# Nanobody substitutions against a DUF551 domain-containing protein

The target is a DUF551 domain-containing protein from Enterobacterales.

Target sequence: MNWIKCSERMPKHGQRVIIASVSGVTYGYYDDGRHLKKQVGKWYSGNRLLGEEATHWMPLPQPPEE

Starting nanobody, numbered sequentially along the chain: QVQLVETGGGLVQAGGSLRLSCAASGNISNILVMGWFRQAPGKQRELVAAINLYGNAFYADSVKGRFTISRDNTKGSVYLQMNSLKPEDTAVYYCAALRRLSRDRFATYWGRGTQVTVSS

This is the structural model for those sequences.
């Protein structure tokens, strides 16, 4: 499971990922703006706008089985 | 709950080396990512390096080739070997960890920071 640079490849819209940015390392997703007139993408951590660009992301590992 | 404590900071001359350590305590299960951030006076905090539970790491361009991150998943520790230090590496260095609490719940933890000062 490798870190992916945002400059090389973005995650799919709404894909749950781990995000690295100046705000830290957090769980979230990328909204590519497909429902907006200007289609400007945004990163979210939970329901909160991240407020900055991420630099790297990785796919979310499978949750532990119970 | 997880507590992170950084050690190993200090004053070093340019060209020197330091090794930072970060020890996690409390419930250290399911820590997916550990990393190092730094903040110099008057500057925005920046990501320095991060490493996942599989040992895959990345580095900021400004430190690539000089810094090496590693982790001990058993102890919940992360380390930063800093070589060829420059005055611009002067900052407070913070350890961070991302822990999975459940299928859809995650928490990020921060240490208090350790000062690294590189004199010219």
């Amino acid at each position: 499971m490798n870190w992916i640079k945002c400059s090389e490849r973005m995650p799919k819209h709404g894909q749950r990922v781990i995000i690295a940015s100046v705000s830290g390392v957090t769980y979230g997703y990328y909204d590519d703006g497909r429902h907006l007139k200007k289609q400007v993408g945004k990163w979210y951590s939970g329901n909160r706008l991240l407020g900055e660009e991420a630099t790297h992301w990785m796919p979310l590992p499978q949750p532990p089985e119970e | 709950q997880v507590q992170l404590v950084e050690t190993g900071g200090g004053l070093v001359q340019a060209g020197g080396s330091l090794r930072l350590s970060c020890a996690a305590s409390g419930n250290i299960s399911n820590i997916l990512v550990m990393g190092w951030f730094r903040q110099a006076p008057g500057k925005q905090r920046e990501l320095v390096a991060a490493i996942n539970l599989y040992g895959n790491a990345f580095y900021a361009d400004s430190v690539k080739g000089r810094f090496t991150i590693s982790r001990d998943n058993t102890k919940g520790s992360v380390y930063l070997q800093m070589n060829s230090l420059k005055p611009e590496d002067t900052a407070v260095y913070y350890c961070a960890a991302l822990r999975r609490l459940s299928r859809d719940r995650f928490a990020t933890y921060w240490g208090r920071g350790t000062q690294v000062t590189v004199s010219s």

All structures and binding effects described here are computed, not measured.

Round 1. The starting nanobody is the first template, which only a higher-ranking design replaces. Its CDR2 receives I to M at position 51 and N to K at position 52. I51 grazes target W3, while N52 hydrogen-bonds to the backbone of target M1 and rests against target M58. Predicted binding is greatly reduced, and no reliable complex emerges. Lysine may be too long to preserve asparagine's hydrogen bond, although either substitution could be responsible.

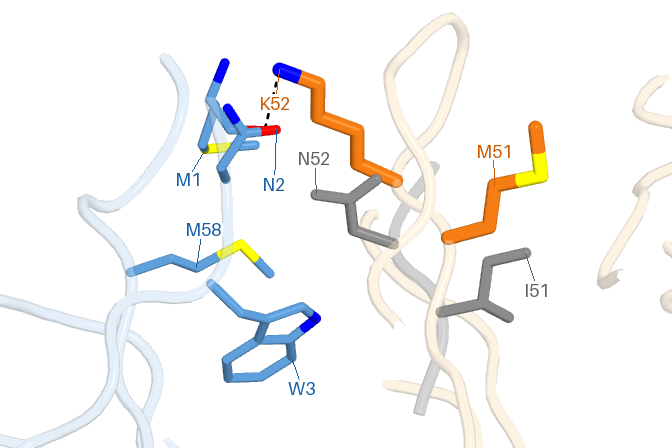
Positions 51 (I to M) and 52 (N to K) near target M1, W3 and M58, with old side chains gray, new ones orange and target residues blue. These views use one predicted model apiece and draw its polar contacts as dashes; some don't hold up in repeat predictions, and the text doesn't count them.

Round 2. The substitutions are L to D at position 32 in CDR1 and L to T at position 98 in CDR3. Both leucines touch target I18, and L98 also covers target V25 and T26. The design ranks far lower, with its placement uncertain. Shorter, more polar side chains probably suit this largely hydrophobic strand surface poorly.

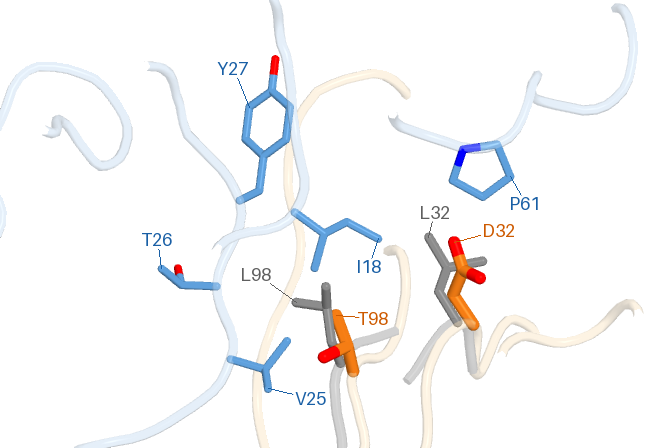
Positions 32 (L to D) and 98 (L to T) near target I18, V25 and T26.

Round 3. N to F at position 52 accompanies F to T at position 58. N52 contacts target M1 and M58, and the nanobody's F58 lies against target W3, A20 and H56. Predicted binding is reduced, and the complex is poorly defined. Phenylalanine cannot make a side-chain hydrogen bond to target M1, which may contribute.

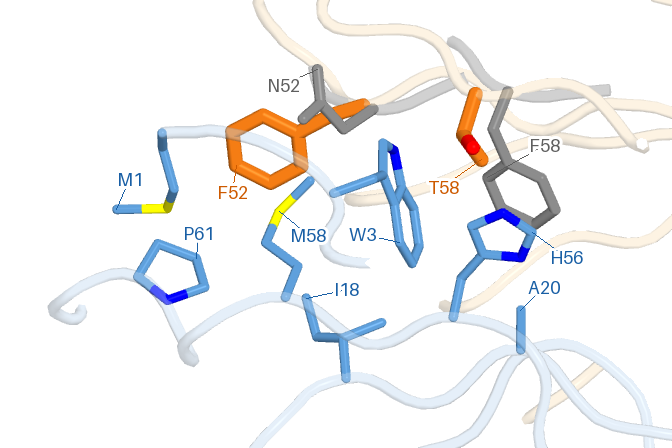
Positions 52 (N to F) and 58 (F to T) near target M1, W3, H56 and M58.

Round 4. CDR2 receives Y to L at position 54 and N to Y at position 56. Y54 leans on target M1, while N56 hydrogen-bonds to target N2 and W3. This pair ranks lower and yields no dependable binding mode. A bulky ring at 56 may disturb the close polar pairing with the target's N-terminus.

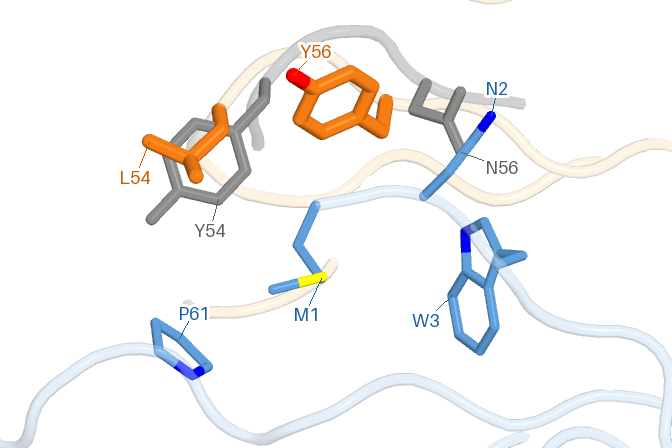
Positions 54 (Y to L) and 56 (N to Y) near target M1, N2 and W3.

Round 5. Y to S at position 54 is paired with F to R at position 58, replacing the rings that meet target M1 and target W3, A20 and H56, respectively. The result is reduced predicted binding, with no trustworthy arrangement. Serine offers methionine little surface, and arginine may bring an unwelcome charge near target K5.

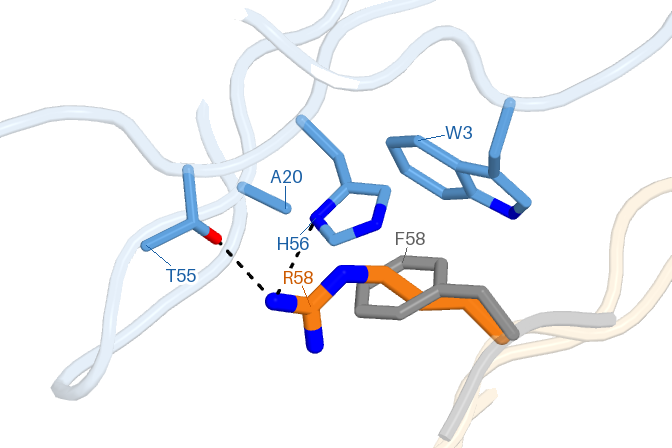
Position 58 (F to R) near target W3, A20 and H56.

Round 6. The substitutions are N to A at position 56, which bonds to target N2 and W3, and F to N at position 58, which also touches W3. The variant ranks lower and cannot be placed reliably. Alanine lacks the hydrogen-bonding amide of N56, a plausible cost that cannot be separated from the change at 58.

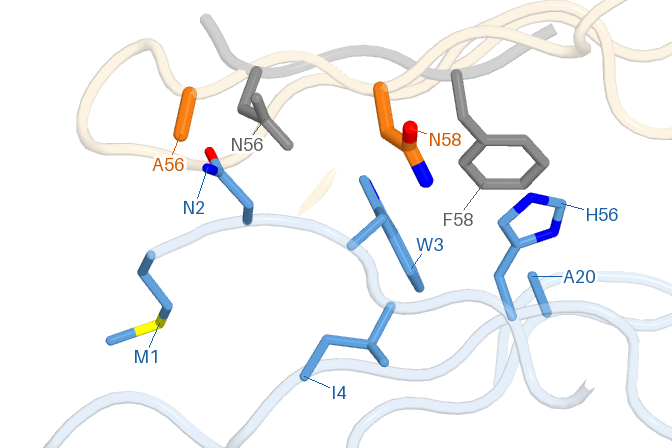
Positions 56 (N to A) and 58 (F to N) near target N2, W3 and H56.

Round 7. N to R at position 30 in CDR1 joins A to S at position 50 in CDR2. The original residues only brush target P64 and W3, respectively. Predicted binding is sharply reduced, leaving the complex unresolved. Such faint contacts do not explain so large a loss.

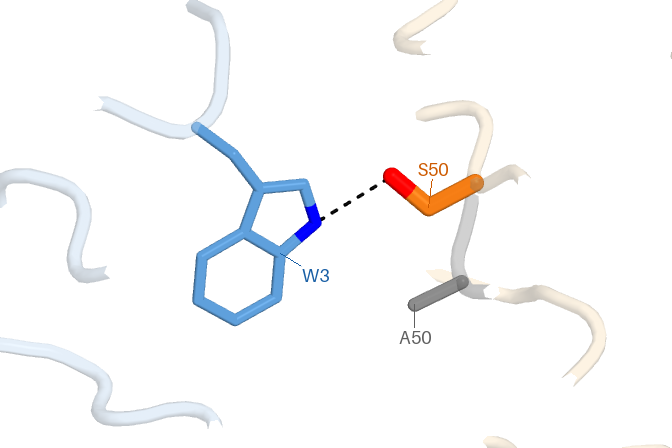
Position 50 (A to S) near target W3.

Round 8. Y to F at position 54, beside target M1, comes with R to Y at position 100. R100 lies along target L60 and P63 and hydrogen-bonds to the backbone of target P61. The design ranks much lower, without a credible binding mode. Position 54 loses only a hydroxyl, so the lost arginine seems the likelier cause, though this is untested.

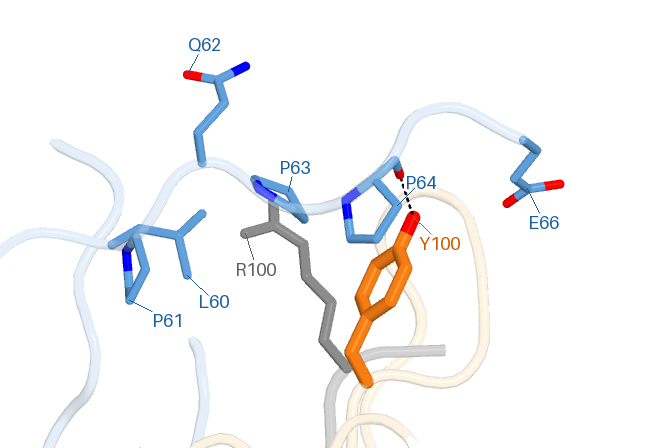
Position 100 (R to Y) near target L60, P61 and P63.

Round 9. This round combines N to L at position 56, the partner of target N2 and W3, with L to H at position 98, over target I18, V25 and T26. Predicted binding is greatly reduced, and no placement is convincing. Each substitution plausibly mismatches its site, one removing a hydrogen-bonding amide and the other putting a polar ring on a hydrophobic patch.

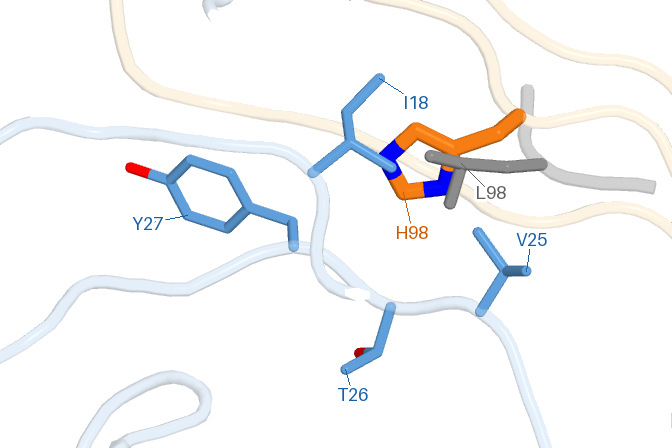
Position 98 (L to H) near target I18, V25 and T26.

Round 10. The substitutions are N to M at position 30, which grazes target P64, and L to E at position 53, which has no consistent contact. Predicted binding is improved, and this design becomes the template. M30 now rests against target P64, while E53 skims target P61. Methionine's flexible, nonpolar chain probably suits the proline ring, but glutamate may contribute too.

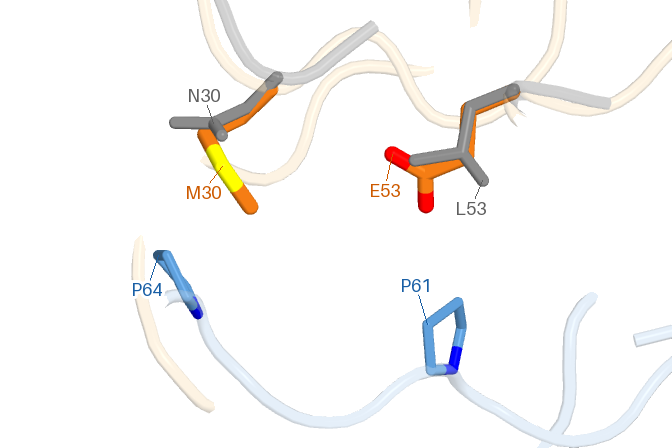
Positions 30 (N to M) and 53 (L to E) near target P61 and P64.

Round 11. A to V at position 57, lightly touching target W3, accompanies F to A at position 58, against target W3, A20 and H56. The design ranks higher and is the new template. V57 remains peripheral, and A58 keeps W3 and H56. Framework Q44 and R45 gain contacts with target V22 and framework L47 takes over target A20, while the nanobody's L32 leaves target I18. Removing the ring may let the framework settle closer, although the effect of V57 is not separated.

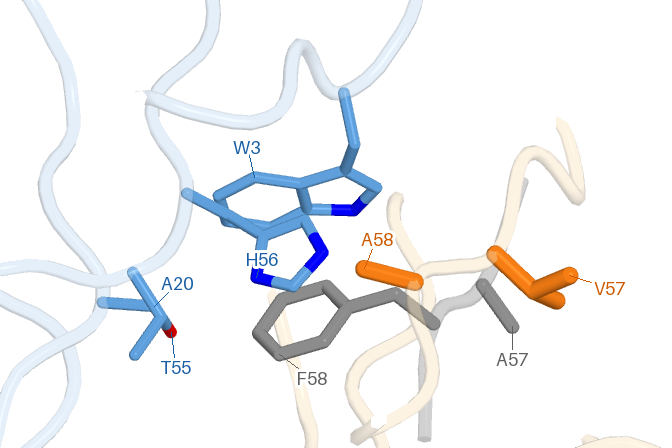
Positions 57 (A to V) and 58 (F to A) near target W3, A20 and H56.

Round 12. I to R at position 51, which grazes target W3, is combined with A to T at position 58, against target W3 and H56. Predicted binding is strongly reduced. Both positions keep their partners and the nanobody's L32 regains target I18, but its R45 and L47 lose their contacts and its N56 loses a backbone hydrogen bond to target W3. The larger side chains may shift how the nanobody sits.

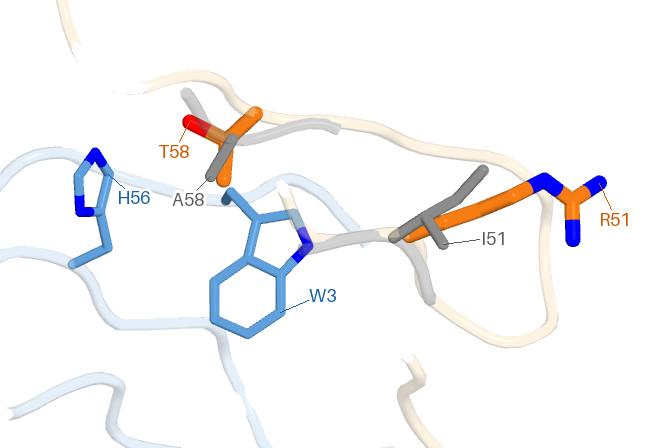
Positions 51 (I to R) and 58 (A to T) near target W3 and H56.

Round 13. CDR3 receives F to V at position 106 and T to Q at position 108. F106 contacts target Y27 and L60, and T108 hydrogen-bonds to the backbone of target V25. The pair ranks far lower, with no dependable complex. Valine may be too small to span both partners, and glutamine too long to retain the bond.

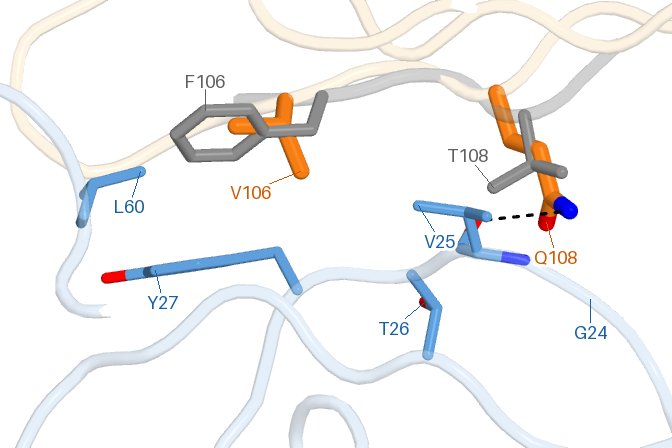
Positions 106 (F to V) and 108 (T to Q) near target V25, Y27 and L60.

Round 14. Y to N at position 54, against target M1, is tried with A to T at position 58, against target W3 and H56. Predicted binding is reduced. N54 makes no lasting contact, while T58 adds a hydrogen bond to target H56. As in round 12, the nanobody's N56 loses its backbone bond to target W3, suggesting that threonine at 58 disturbs that pairing.

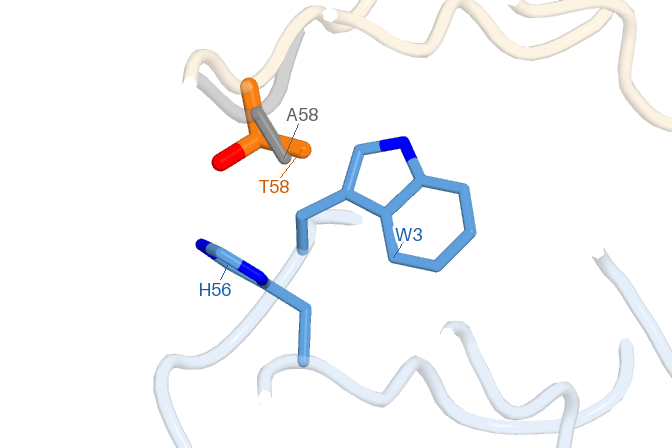
Position 58 (A to T) near target W3 and H56.

Round 15. The substitutions are L to F at position 32, now resting on target P61, and R to Y at position 100, which bonds to the P61 backbone and touches target P63. The design ranks much lower. F32 keeps P61, but Y100 gives up both partners for target P64. The nanobody's D104 gains a hydrogen bond to target Y27, while its L47 loses target A20 and its N56 loses a bond to target W3. Together with round 8, this suggests that tyrosine cannot replace arginine's backbone anchor.

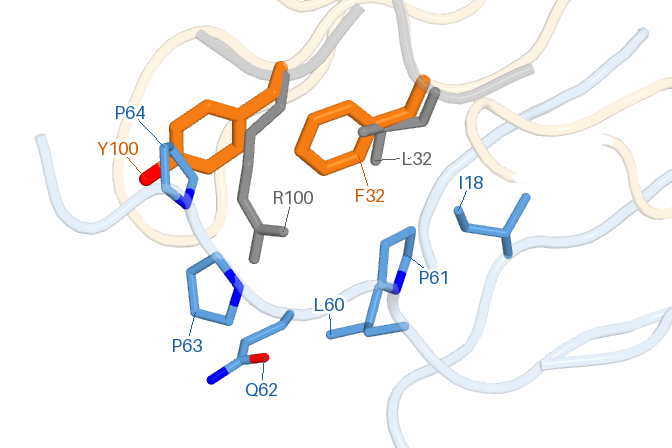
Positions 32 (L to F) and 100 (R to Y) near target P61, P63 and P64.

Round 16. L to Y at position 98, over target I18, V25 and T26, accompanies F to S at position 106, against target Y27 and L60. Predicted binding is greatly reduced, and the arrangement is indeterminate. Tyrosine may crowd one part of the hydrophobic surface while serine leaves another uncovered.

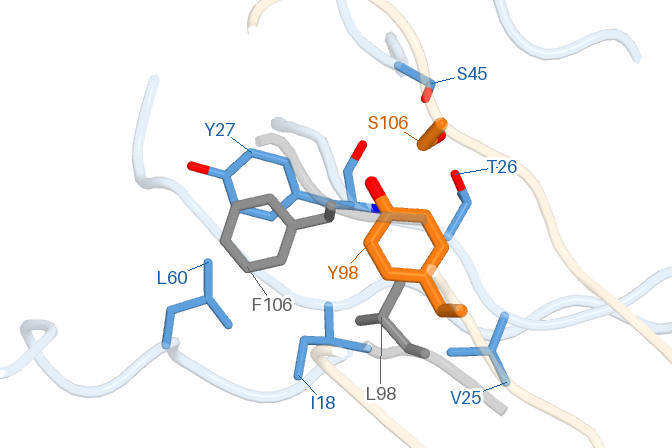
Positions 98 (L to Y) and 106 (F to S) near target I18, V25, Y27 and L60.

Round 17. Y to K at position 59 in CDR2 joins D to M at position 104 in CDR3. The old residues make only glancing contact with target H56 and Y27, respectively. The variant ranks higher and becomes the template. K59 remains marginal, while M104 lies against target R16. Methionine may cover the nonpolar stem of that arginine, though neither substitution is tested alone.

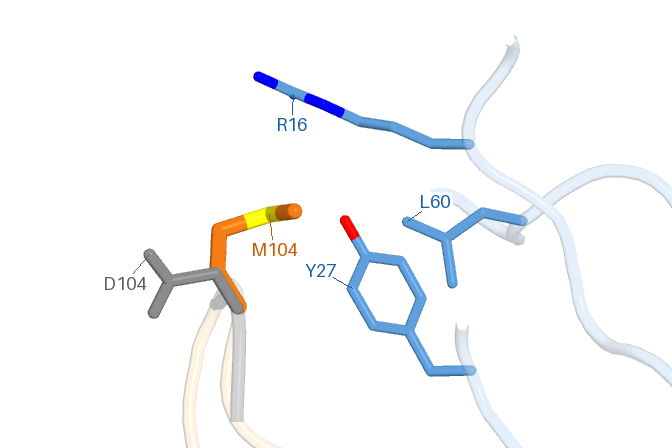
Position 104 (D to M) near target R16 and Y27.

Round 18. N to H at position 52, which contacts target M1 and M58, is paired with L to F at position 98, over target I18, V25 and T26. Predicted binding is sharply reduced. F98 additionally reaches target Y27, but H52 keeps only target M58. The nanobody's N56 trades a hydrogen bond to the target's W3 backbone for one to M1, and its A50 loses target W3. The rings may displace CDR2, outweighing the added contact.

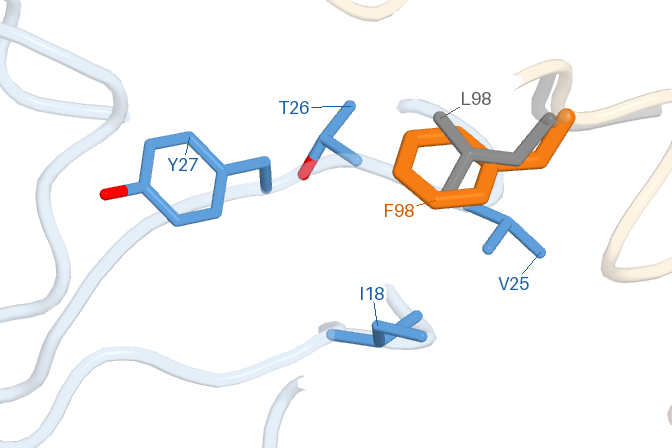
Position 98 (L to F) near target I18, V25, T26 and Y27.

The best design is the template from round 17, carrying M30, E53, V57, A58, K59 and M104. It ranks far higher than the starting nanobody, and its interface is predicted with moderate confidence.

Final sequence: QVQLVETGGGLVQAGGSLRLSCAASGNISMILVMGWFRQAPGKQRELVAAINEYGNVAKADSVKGRFTISRDNTKGSVYLQMNSLKPEDTAVYYCAALRRLSRMRFATYWGRGTQVTVSS

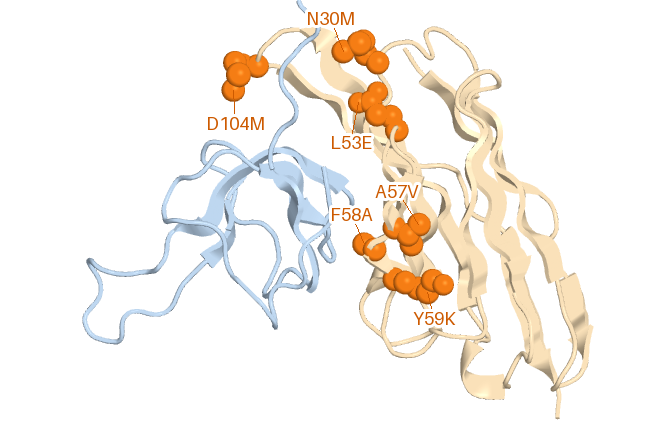
The final complex, with the target pale blue, the nanobody pale orange and side chains that differ from the start as orange spheres.

The predictions favor a binder that covers the target's hydrophobic strands and hydrogen-bonds to the backbone around them, although paired substitutions make each preference an inference. At the target's N-terminus, they favor compact amides at nanobody positions 52 and 56, tyrosine at 54 and a small alanine at 58. Across target I18, V25 and T26, they favor leucine at 98, supported by V33 and F37 against target V25, F106 against target Y27 and L60, and T108 bonded to the V25 backbone. At the edges, they favor arginine at 100 for the target's P61 backbone and methionines at 30 and 104 for target P64 and R16.

The predictions argue against polar or aromatic replacements at 98, small residues at 106, tyrosine at 100, threonine at 58 and loss of either CDR2 asparagine. Every improvement leaves the nanobody's side-chain hydrogen-bond anchors unsubstituted, and added contacts do not appear to compensate for losing them.